# Mutating an antibody Fv against an acyl carrier protein

The acyl carrier protein from Streptomycetaceae offers a binder an awkward mixture of chemistries. Acidic side chains, costly to bury without polar partners, lie close to aromatic and aliphatic groups that favor shelter from water. An antibody must accommodate both on one small surface of helices and loops.

The target sequence is: MHVPPKEKLIEELREFYASELEYPVDVVTADSEFEAELGVDSLHQITLLGWALERYGFSDVIDGLRAPEYATVTAVADLVLSLAEDR

The starting Fv is: VH: QVQLVQSGAEVKKPGSSVKVSCKASGYTFSSYRMHWVRQAPGQGLEWIGWIFLRFGKIEYNEKFKGKATITADESTNTAYMELSSLRSEDTAVYYCARMSIKDPESYWGQGTLVTVSS VL: DIQMTQSPSTLSASVGDRVTITCRSSQSKSLLSLLAISEWYQQKPGKAPKLLIYKASNLGSGVPARFSGSGSGTEFTLTISSLQPDDFATYYCFQRYYRRATFGQGTKVEVK

Structure prediction before any mutation:
Amino acid sequence: MHVPPKEKLIEELREFYASELEYPVDVVTADSEFEAELGVDSLHQITLLGWALERYGFSDVIDGLRAPEYATVTAVADLVLSLAEDR
Amino acid sequence: QVQLVQSGAEVKKPGSSVKVSCKASGYTFSSYRMHWVRQAPGQGLEWIGWIFLRFGKIEYNEKFKGKATITADESTNTAYMELSSLRSEDTAVYYCARMSIKDPESYWGQGTLVTVSS
Amino acid sequence: DIQMTQSPSTLSASVGDRVTITCRSSQSKSLLSLLAISEWYQQKPGKAPKLLIYKASNLGSGVPARFSGSGSGTEFTLTISSLQPDDFATYYCFQRYYRRATFGQGTKVEVK
């Protein structure tokens, strides 16, 4: 899976999170906070972060990641782009 | 009150196909995944796949790819699962289920016994 | 394909016993697609499964507090703190992983 430009990546991640959380896409905005606004606890956030990274080919980047640091779709998108630049 | 009502039991010959229906009521059908699960006599549960109409997505257990076909009709709130090339090992009770990630309750159809015998 | 193994497959127990059932993926290495969200189901003969635990540790509707779930990633545990007569049944883990899901093979809890 290649990594698209940031705006497209955010659209893809919003759809991913909406689908996995069973929300309408319009509820999951780029800056919706996973815990405070979407009710996603830390453990569930870590799992979904892992699946999001796997989606873009970063299957072995689990150690050292912390859910509070990546609490929005925008934050996850920035992480994916950063990992893509290192390749 | 969520309800899932399945079509009745079927007796089929090897090599034929069967299509099981699951009519949903009491909720917005497209807003949740509908799962299909089977249980052969005396055996455990096997997950077959799900359909999620809101996102236009279908996923299968790899074991059932090419064997099972999951579809749905939103206008009638009905999910379908078709099995092709039936073998005696396909004899099982087939369930539809709404197994939401967030809900404290799951909802199951009554099950449809499919018997494959000559 | 991800396979989930429940331990034990059969368990003989008495009323009052603490019962522990474990569900693990077939791989011990952490792959992100193997990270799972766990559910537990109880099934009695002739009936559809009943949800006991969702999202690893949340009690299902009407489920007694003697049931608990724990674990994360690739290993999850169901515990019955003090087994009651109504708890003799078969238990299945259901693991949601990236795009797909699977059931464990089941654990039959029967009278000792």

All structures and binding effects described here are computed, and none is measured. Numbering runs sequentially along each chain; binder residues are marked VH or VL, and unmarked residues belong to the target. Each design is built on, and compared with, the best so far, called the incumbent.

## VH lysine 57 to glutamate, VL leucine 35 to serine

This variant's predicted grip on the target is tighter than before. In CDR-H2, VH Lys57 only grazes Ser19, whereas glutamate hydrogen-bonds to it, as VH Arg33 now does too. In CDR-L1, VL Ser35 gives up the leucine's packing on Thr47 and backbone hydrogen bond to Trp51. Better pairing of the Ser19 hydroxyl may outweigh that loss, although neither mutation is tested alone. Both are carried forward.

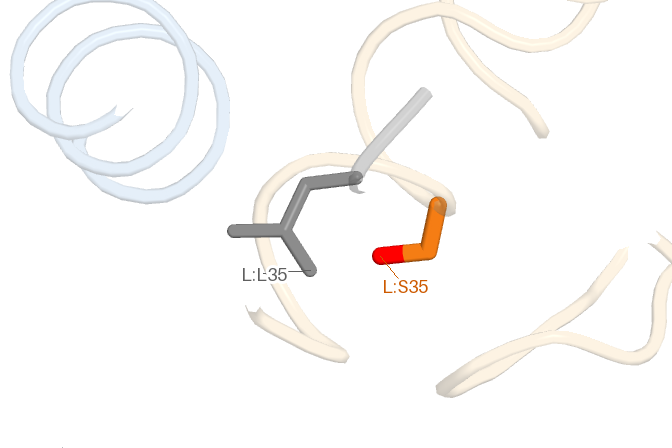
VL leucine 35 to serine, with the old binder laid onto the new pose; old side chains are gray, new ones orange and target residues blue, though none is near enough to appear here. Here and below, any dashes link polar atoms that lie close in one sampled model; only those that persist from model to model count as bonds in the text.

## VH phenylalanine 52 to tyrosine, VL serine 33 to isoleucine

If the binder takes on VH Tyr52 and VL Ile33, its engagement will likely be impaired. The CDR-H2 ring still packs on Ser19 and Glu22, but in CDR-L1 a backbone hydrogen bond to Thr47 gives way to glancing contact with Trp51 and Ile62. The lost bond or the added hydroxyl could be responsible, and the incumbent stands.

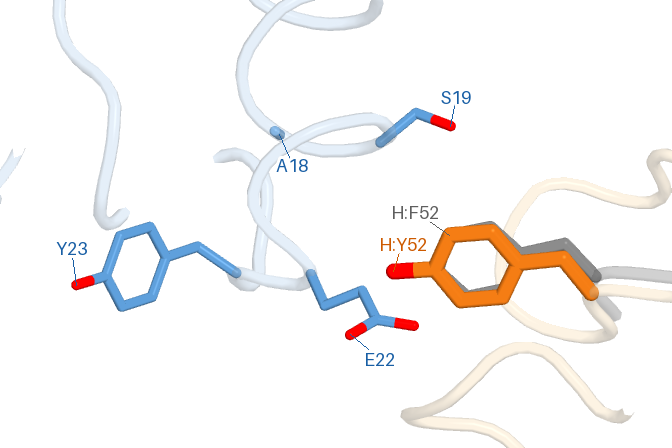
VH phenylalanine 52 to tyrosine, beside Ser19 and Glu22.

## VL isoleucine 37 to methionine, VL tyrosine 98 to lysine

With VL Met37 and VL Lys98, binding would probably be severely compromised, and no reliable pose emerges. In the incumbent, VL Ile37 rests on His44, Thr47 and Trp51, while VL Tyr98 of CDR-L3 covers Trp51, Glu54 and Arg55. Two flexible chains plausibly support the indole less well, and lysine might also repel Arg55.

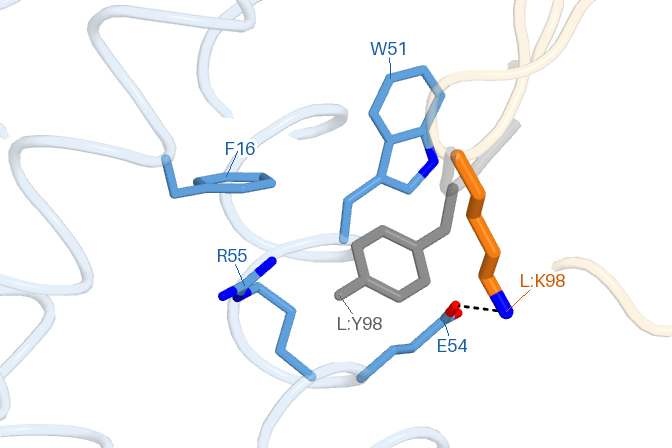
VL tyrosine 98 to lysine, with Trp51, Glu54 and Arg55.

## VL lysine 29 to glycine, VL serine 33 to threonine

When VL Gly29 and VL Thr33 are modeled, the complex is essentially unaffected. Hydrogen bonds from these CDR-L1 positions to Ser59 and Thr47, respectively, disappear, leaving only a light touch on Thr47. Neither bond seems essential, but the incumbent remains.

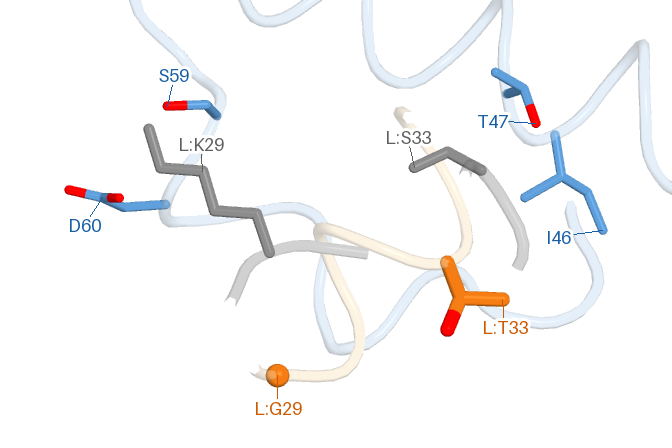
VL serine 33 to threonine and lysine 29 to glycine, near Thr47 and Ser59.

## VH isoleucine 101 to threonine, VH lysine 102 to leucine

The computed grip of this CDR-H3 variant is no tighter or looser than before. VH Thr101 loses the isoleucine's packing on His44, while VH Leu102 takes up that contact and leaves the lysine's partners, Leu21 and Glu22. The exchange may simply balance out, and neither mutation is kept.

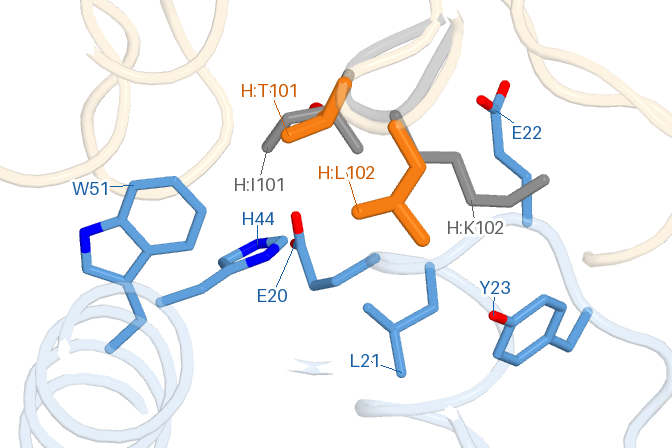
VH lysine 102 to leucine and isoleucine 101 to threonine, near Leu21, Glu22 and His44.

## VH isoleucine 101 to phenylalanine, VL isoleucine 37 to leucine

If the binder adopts VH Phe101 and VL Leu37, its engagement will likely be preserved. The ring reaches Leu21 and Glu22 as well as His44, while the leucine keeps His44 and Trp51 but loses Thr47. Broader CDR-H3 contact brings no net advantage, so the incumbent stays.

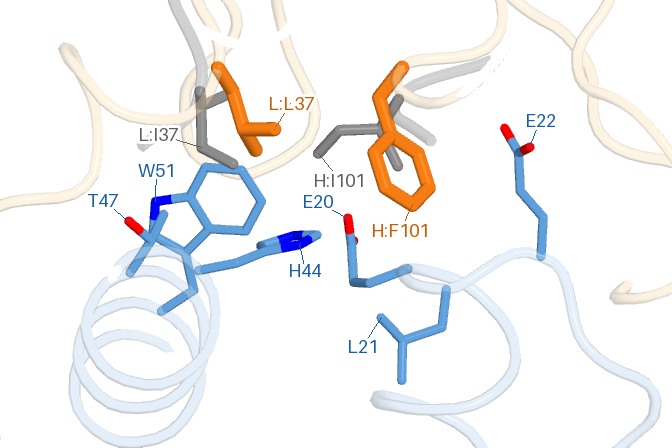
VH isoleucine 101 to phenylalanine and VL isoleucine 37 to leucine, with Leu21, His44, Thr47 and Trp51.

## VH isoleucine 101 to tyrosine, VL leucine 34 to histidine

With VH Tyr101 and VL His34, binding would probably be unchanged. The tyrosine trades His44 for Leu21 and Glu22, and the CDR-L1 histidine loses a marginal contact with Thr47. VH position 101 appears tolerant of both size and polarity. Neither mutation is retained.

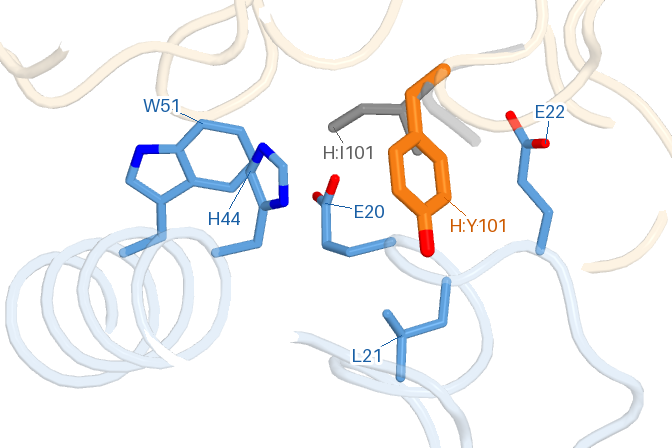
VH isoleucine 101 to tyrosine, near Leu21, Glu22 and His44.

## VH phenylalanine 52 to tyrosine, VH serine 100 to threonine, VL leucine 34 to glutamine

When these three mutations are modeled, the complex is destabilized. VH Tyr52 keeps the same partners, VH Thr100 in CDR-H3 packs on Glu22 where serine hydrogen-bonded, and VL Gln34 makes no lasting contact. The tyrosine recurs in a second setback, which makes it a suspect without isolating it.

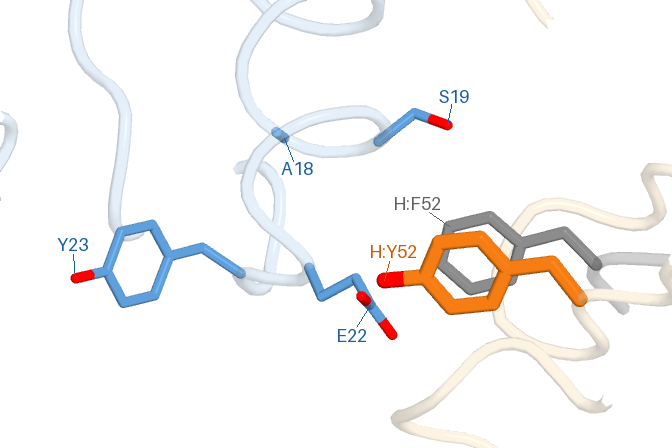
VH phenylalanine 52 to tyrosine, with Ala18, Ser19, Glu22 and Tyr23.

## VH serine 31 to aspartate, VH tyrosine 32 to histidine, VH serine 100 to asparagine

This variant's predicted grip is about the same as before. In CDR-H1, VH His32 hydrogen-bonds to Glu22 where tyrosine only packed, and VH Asp31 stays at the fringe of that residue. VH Asn100 preserves the serine's hydrogen bond. Donors suit a carboxylate, though the nearby aspartate could offset the benefit. The incumbent holds.

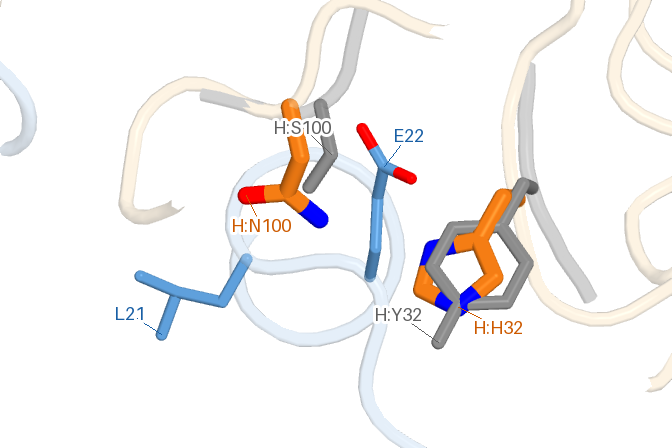
VH serine 100 to asparagine and tyrosine 32 to histidine, around Glu22.

## VH phenylalanine 52 to leucine, VL lysine 55 to tyrosine

If the binder acquires VH Leu52 and VL Tyr55, its engagement will likely be impaired. Leucine reaches Ser19 but no longer Glu22. In CDR-L2, tyrosine packs on His44 but removes a positive charge loosely facing Asp41. Either loss might explain the decline, and both mutations are dropped.

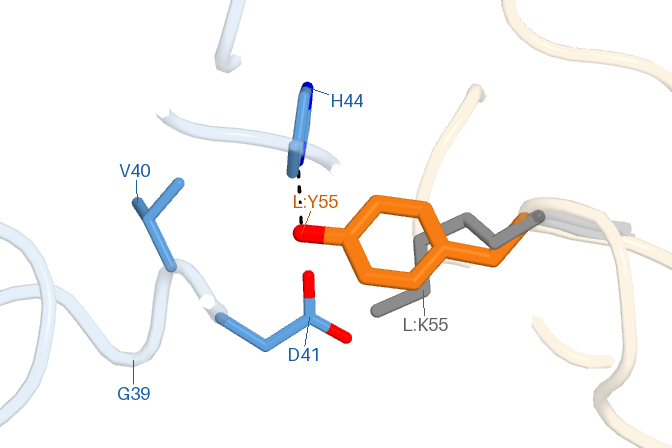
VL lysine 55 to tyrosine, near Asp41 and His44.

## VH phenylalanine 52 to tryptophan, VH phenylalanine 55 to tyrosine

With VH Trp52 and VH Tyr55, binding would probably be badly compromised, and the pose becomes uncertain. The original CDR-H2 rings both lie against Ser19, with VH Phe55 also covering Glu15, Ala18 and Val25. Enlarging both may overfill a close fit.

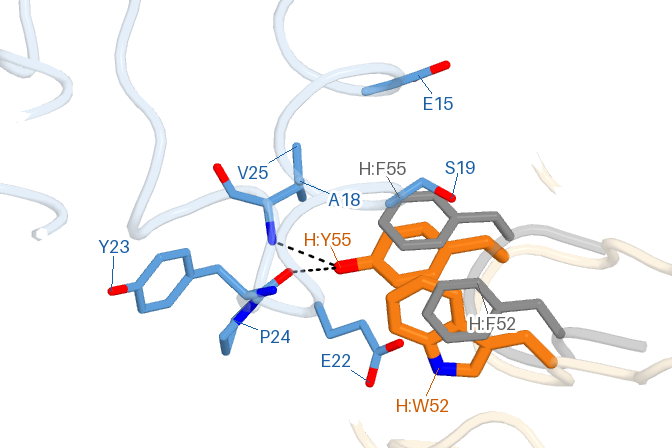
VH phenylalanine 55 to tyrosine and phenylalanine 52 to tryptophan, with Ala18, Ser19, Glu22 and Val25.

## VL isoleucine 37 to arginine, VL tyrosine 98 to phenylalanine

When VL Arg37 and VL Phe98 are modeled, the complex is strongly destabilized, with no dependable pose. Both positions normally contact Trp51. Arginine puts a long, charged chain where a compact hydrocarbon sat, which seems more disruptive than losing the tyrosine hydroxyl.

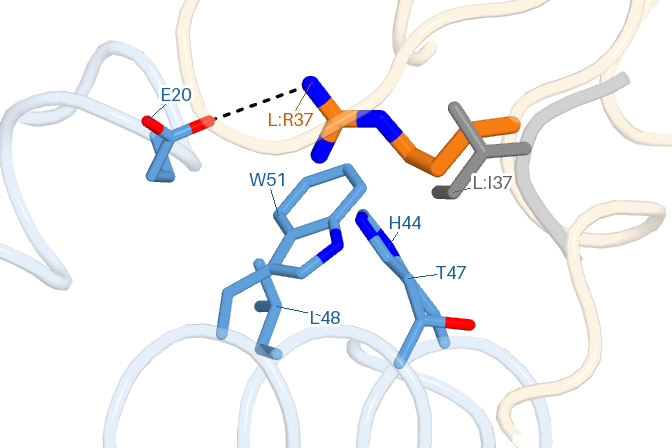
VL isoleucine 37 to arginine, near His44, Thr47 and Trp51.

## VH tyrosine 32 to isoleucine, VL arginine 96 to tyrosine, VL tyrosine 98 to phenylalanine

This variant's computed grip is looser than before. VH Ile32 still packs on Glu22, and VL Tyr96 in CDR-L3 keeps Trp51 while adding a hydrogen bond to Glu20. VL Phe98, however, loses Glu54 and Arg55, suggesting that the hydroxyl suits those charged neighbors. A pose survives here, casting further suspicion on VL Arg37 in the preceding design. The incumbent stands.

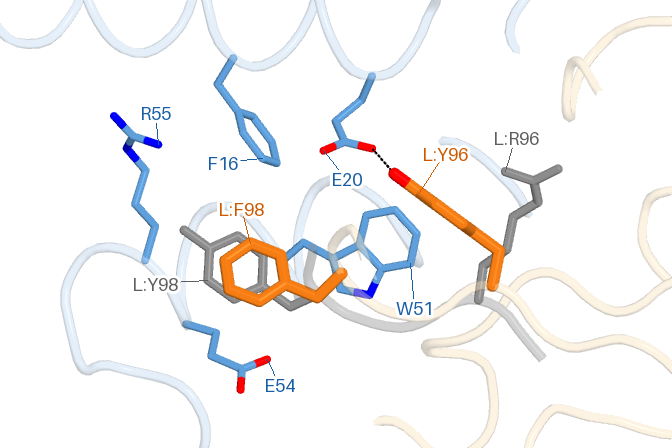
VL tyrosine 98 to phenylalanine and arginine 96 to tyrosine, with Glu20, Trp51, Glu54 and Arg55.

## VH phenylalanine 29 to valine, VH tyrosine 32 to histidine, VH serine 100 to threonine

If the binder takes on these mutations, its engagement will likely be enhanced. VH position 29, in CDR-H1, has no stable target contact before or after, VH His32 packs on Glu22 as tyrosine did, and VH Thr100 loses the hydrogen bond to it. The contacts do not explain the gain. All three mutations enter the new incumbent.

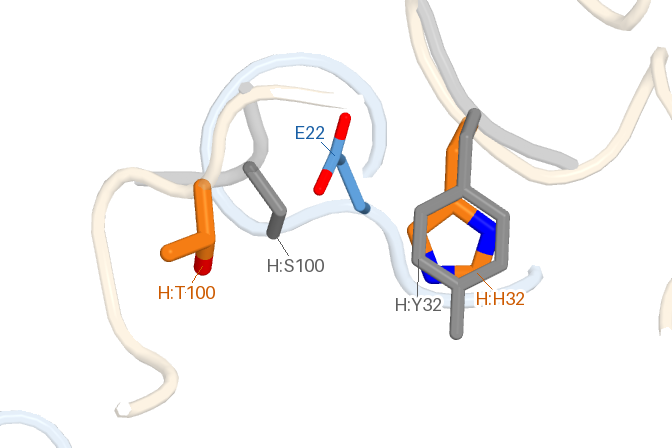
VH tyrosine 32 to histidine and serine 100 to threonine, beside Glu22.

## VH arginine 33 to tyrosine, VL lysine 29 to proline

With VH Tyr33 and VL Pro29, binding would probably be greatly compromised, and no credible pose is found. VH Arg33, in CDR-H1, forms a salt bridge with Glu20 and hydrogen bonds with Ser19 and Glu22. Since glycine was tolerated at VL position 29, losing this network is the likelier cause, although proline could also distort CDR-L1.

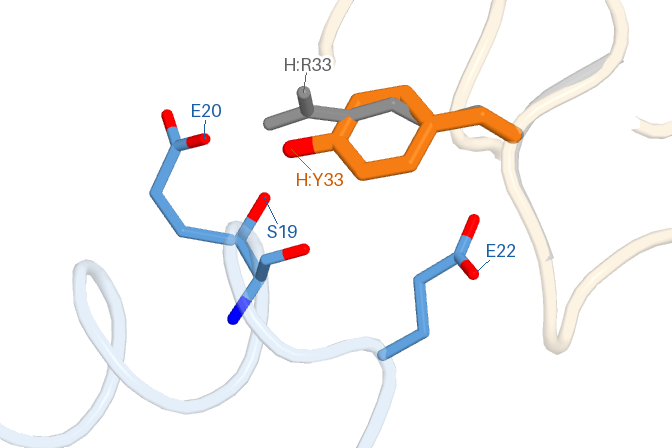
VH arginine 33 to tyrosine, laid onto the earlier pose with Ser19, Glu20 and Glu22.

## VH phenylalanine 52 to tyrosine, VL serine 33 to isoleucine, VL leucine 34 to glutamine

When these mutations are modeled together, the complex is about as stable as before, though the pose shifts. VH Tyr52 retains Ser19 and Glu22, VL Ile33 exchanges the Thr47 hydrogen bond for packing on Ile46 and Leu65, and VL Gln34 brushes Ile46 and Thr47. The new hydrophobic contacts may offset any cost of the tyrosine. None is adopted.

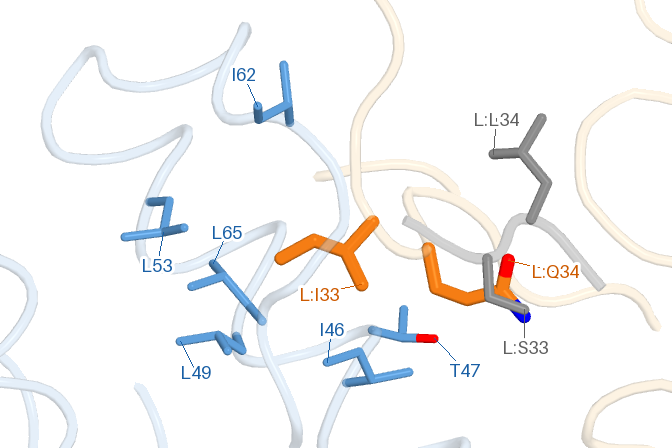
VL serine 33 to isoleucine and leucine 34 to glutamine, near Ile46, Thr47 and Leu65, with the old binder laid onto the new pose.

## VH histidine 32 to tyrosine, VH phenylalanine 52 to lysine, VL leucine 32 to valine

This variant's predicted grip is far looser than before, and its pose differs. VH Lys52 forms salt bridges with Glu20 and Glu22, but VH Tyr32 retreats to the edge of Glu22, and VL Val32 in CDR-L1 loses the leucine's packing on Ile46 and Ile62. Charge pairing apparently does not repay the lost packing.

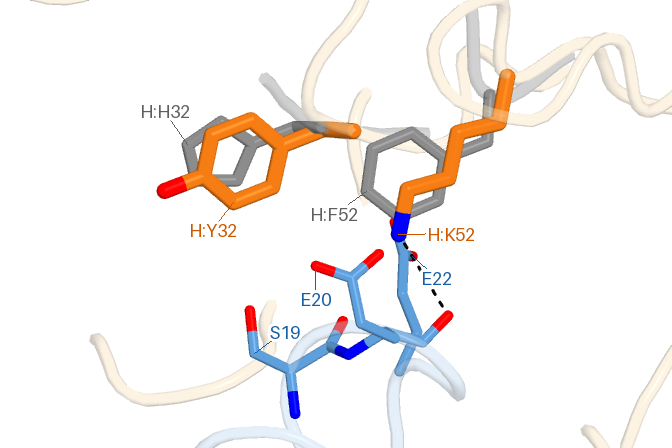
VH phenylalanine 52 to lysine and histidine 32 to tyrosine, near Ser19, Glu20 and Glu22, with the old binder laid onto the new pose.

## VH lysine 102 to serine, VL alanine 56 to threonine

If the binder adopts VH Ser102 and VL Thr56, its engagement will likely be enhanced. Serine gives up the lysine's packing on Tyr23 and only skims His44, while VL position 56, in CDR-L2, still lacks a steady target contact. Elsewhere, VL Ser35 gains Thr47 and VL Arg96 gains Trp51 as other VL contacts lapse, so the benefit may be indirect. Both mutations are kept.

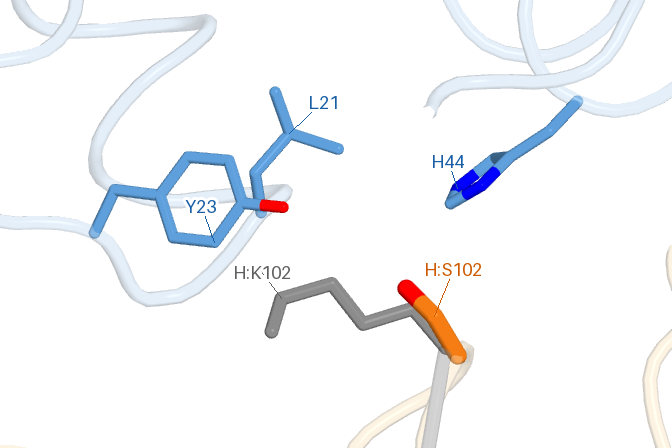
VH lysine 102 to serine, near Leu21, Tyr23 and His44.

## The resulting Fv

This last incumbent is the best design overall, with a confidently modeled interface and much better predicted binding than the start. It carries VH Val29, His32, Glu57, Thr100 and Ser102, together with VL Ser35 and Thr56.

Its sequence is: VH: QVQLVQSGAEVKKPGSSVKVSCKASGYTVSSHRMHWVRQAPGQGLEWIGWIFLRFGEIEYNEKFKGKATITADESTNTAYMELSSLRSEDTAVYYCARMTISDPESYWGQGTLVTVSS VL: DIQMTQSPSTLSASVGDRVTITCRSSQSKSLLSLSAISEWYQQKPGKAPKLLIYKTSNLGSGVPARFSGSGSGTEFTLTISSLQPDDFATYYCFQRYYRRATFGQGTKVEVK

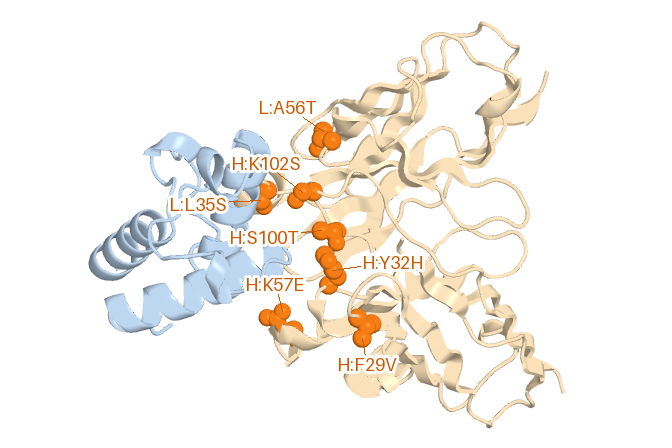
The final complex, with the target pale blue, the binder pale orange and the mutated side chains as orange spheres.

## What the target asks of a binder

At Ser19, Glu20 and Glu22, the predictions favor a polar network built around VH Arg33. In the final model, VH Glu57 accepts a hydrogen bond from Ser19, while VH His32 and VH Thr100 both bond to Glu22. Phenylalanines at VH positions 52 and 55 supply the adjacent packing.

Around Thr47 and Trp51, they favor a branched aliphatic residue at VL position 37 and tyrosine at VL position 98. VL Arg96 adds packing on Trp51, VL Lys55 pairs with Asp41, and CDR-L1 leucines cover Ile62. VH position 101 is comparatively permissive.

Because every design combines mutations, individual assignments remain inferences. The predictions nevertheless argue against removing VH Arg33, enlarging both CDR-H2 rings, or placing positive charge at VH position 52 or VL positions 37 and 98, even when a new salt bridge seems available.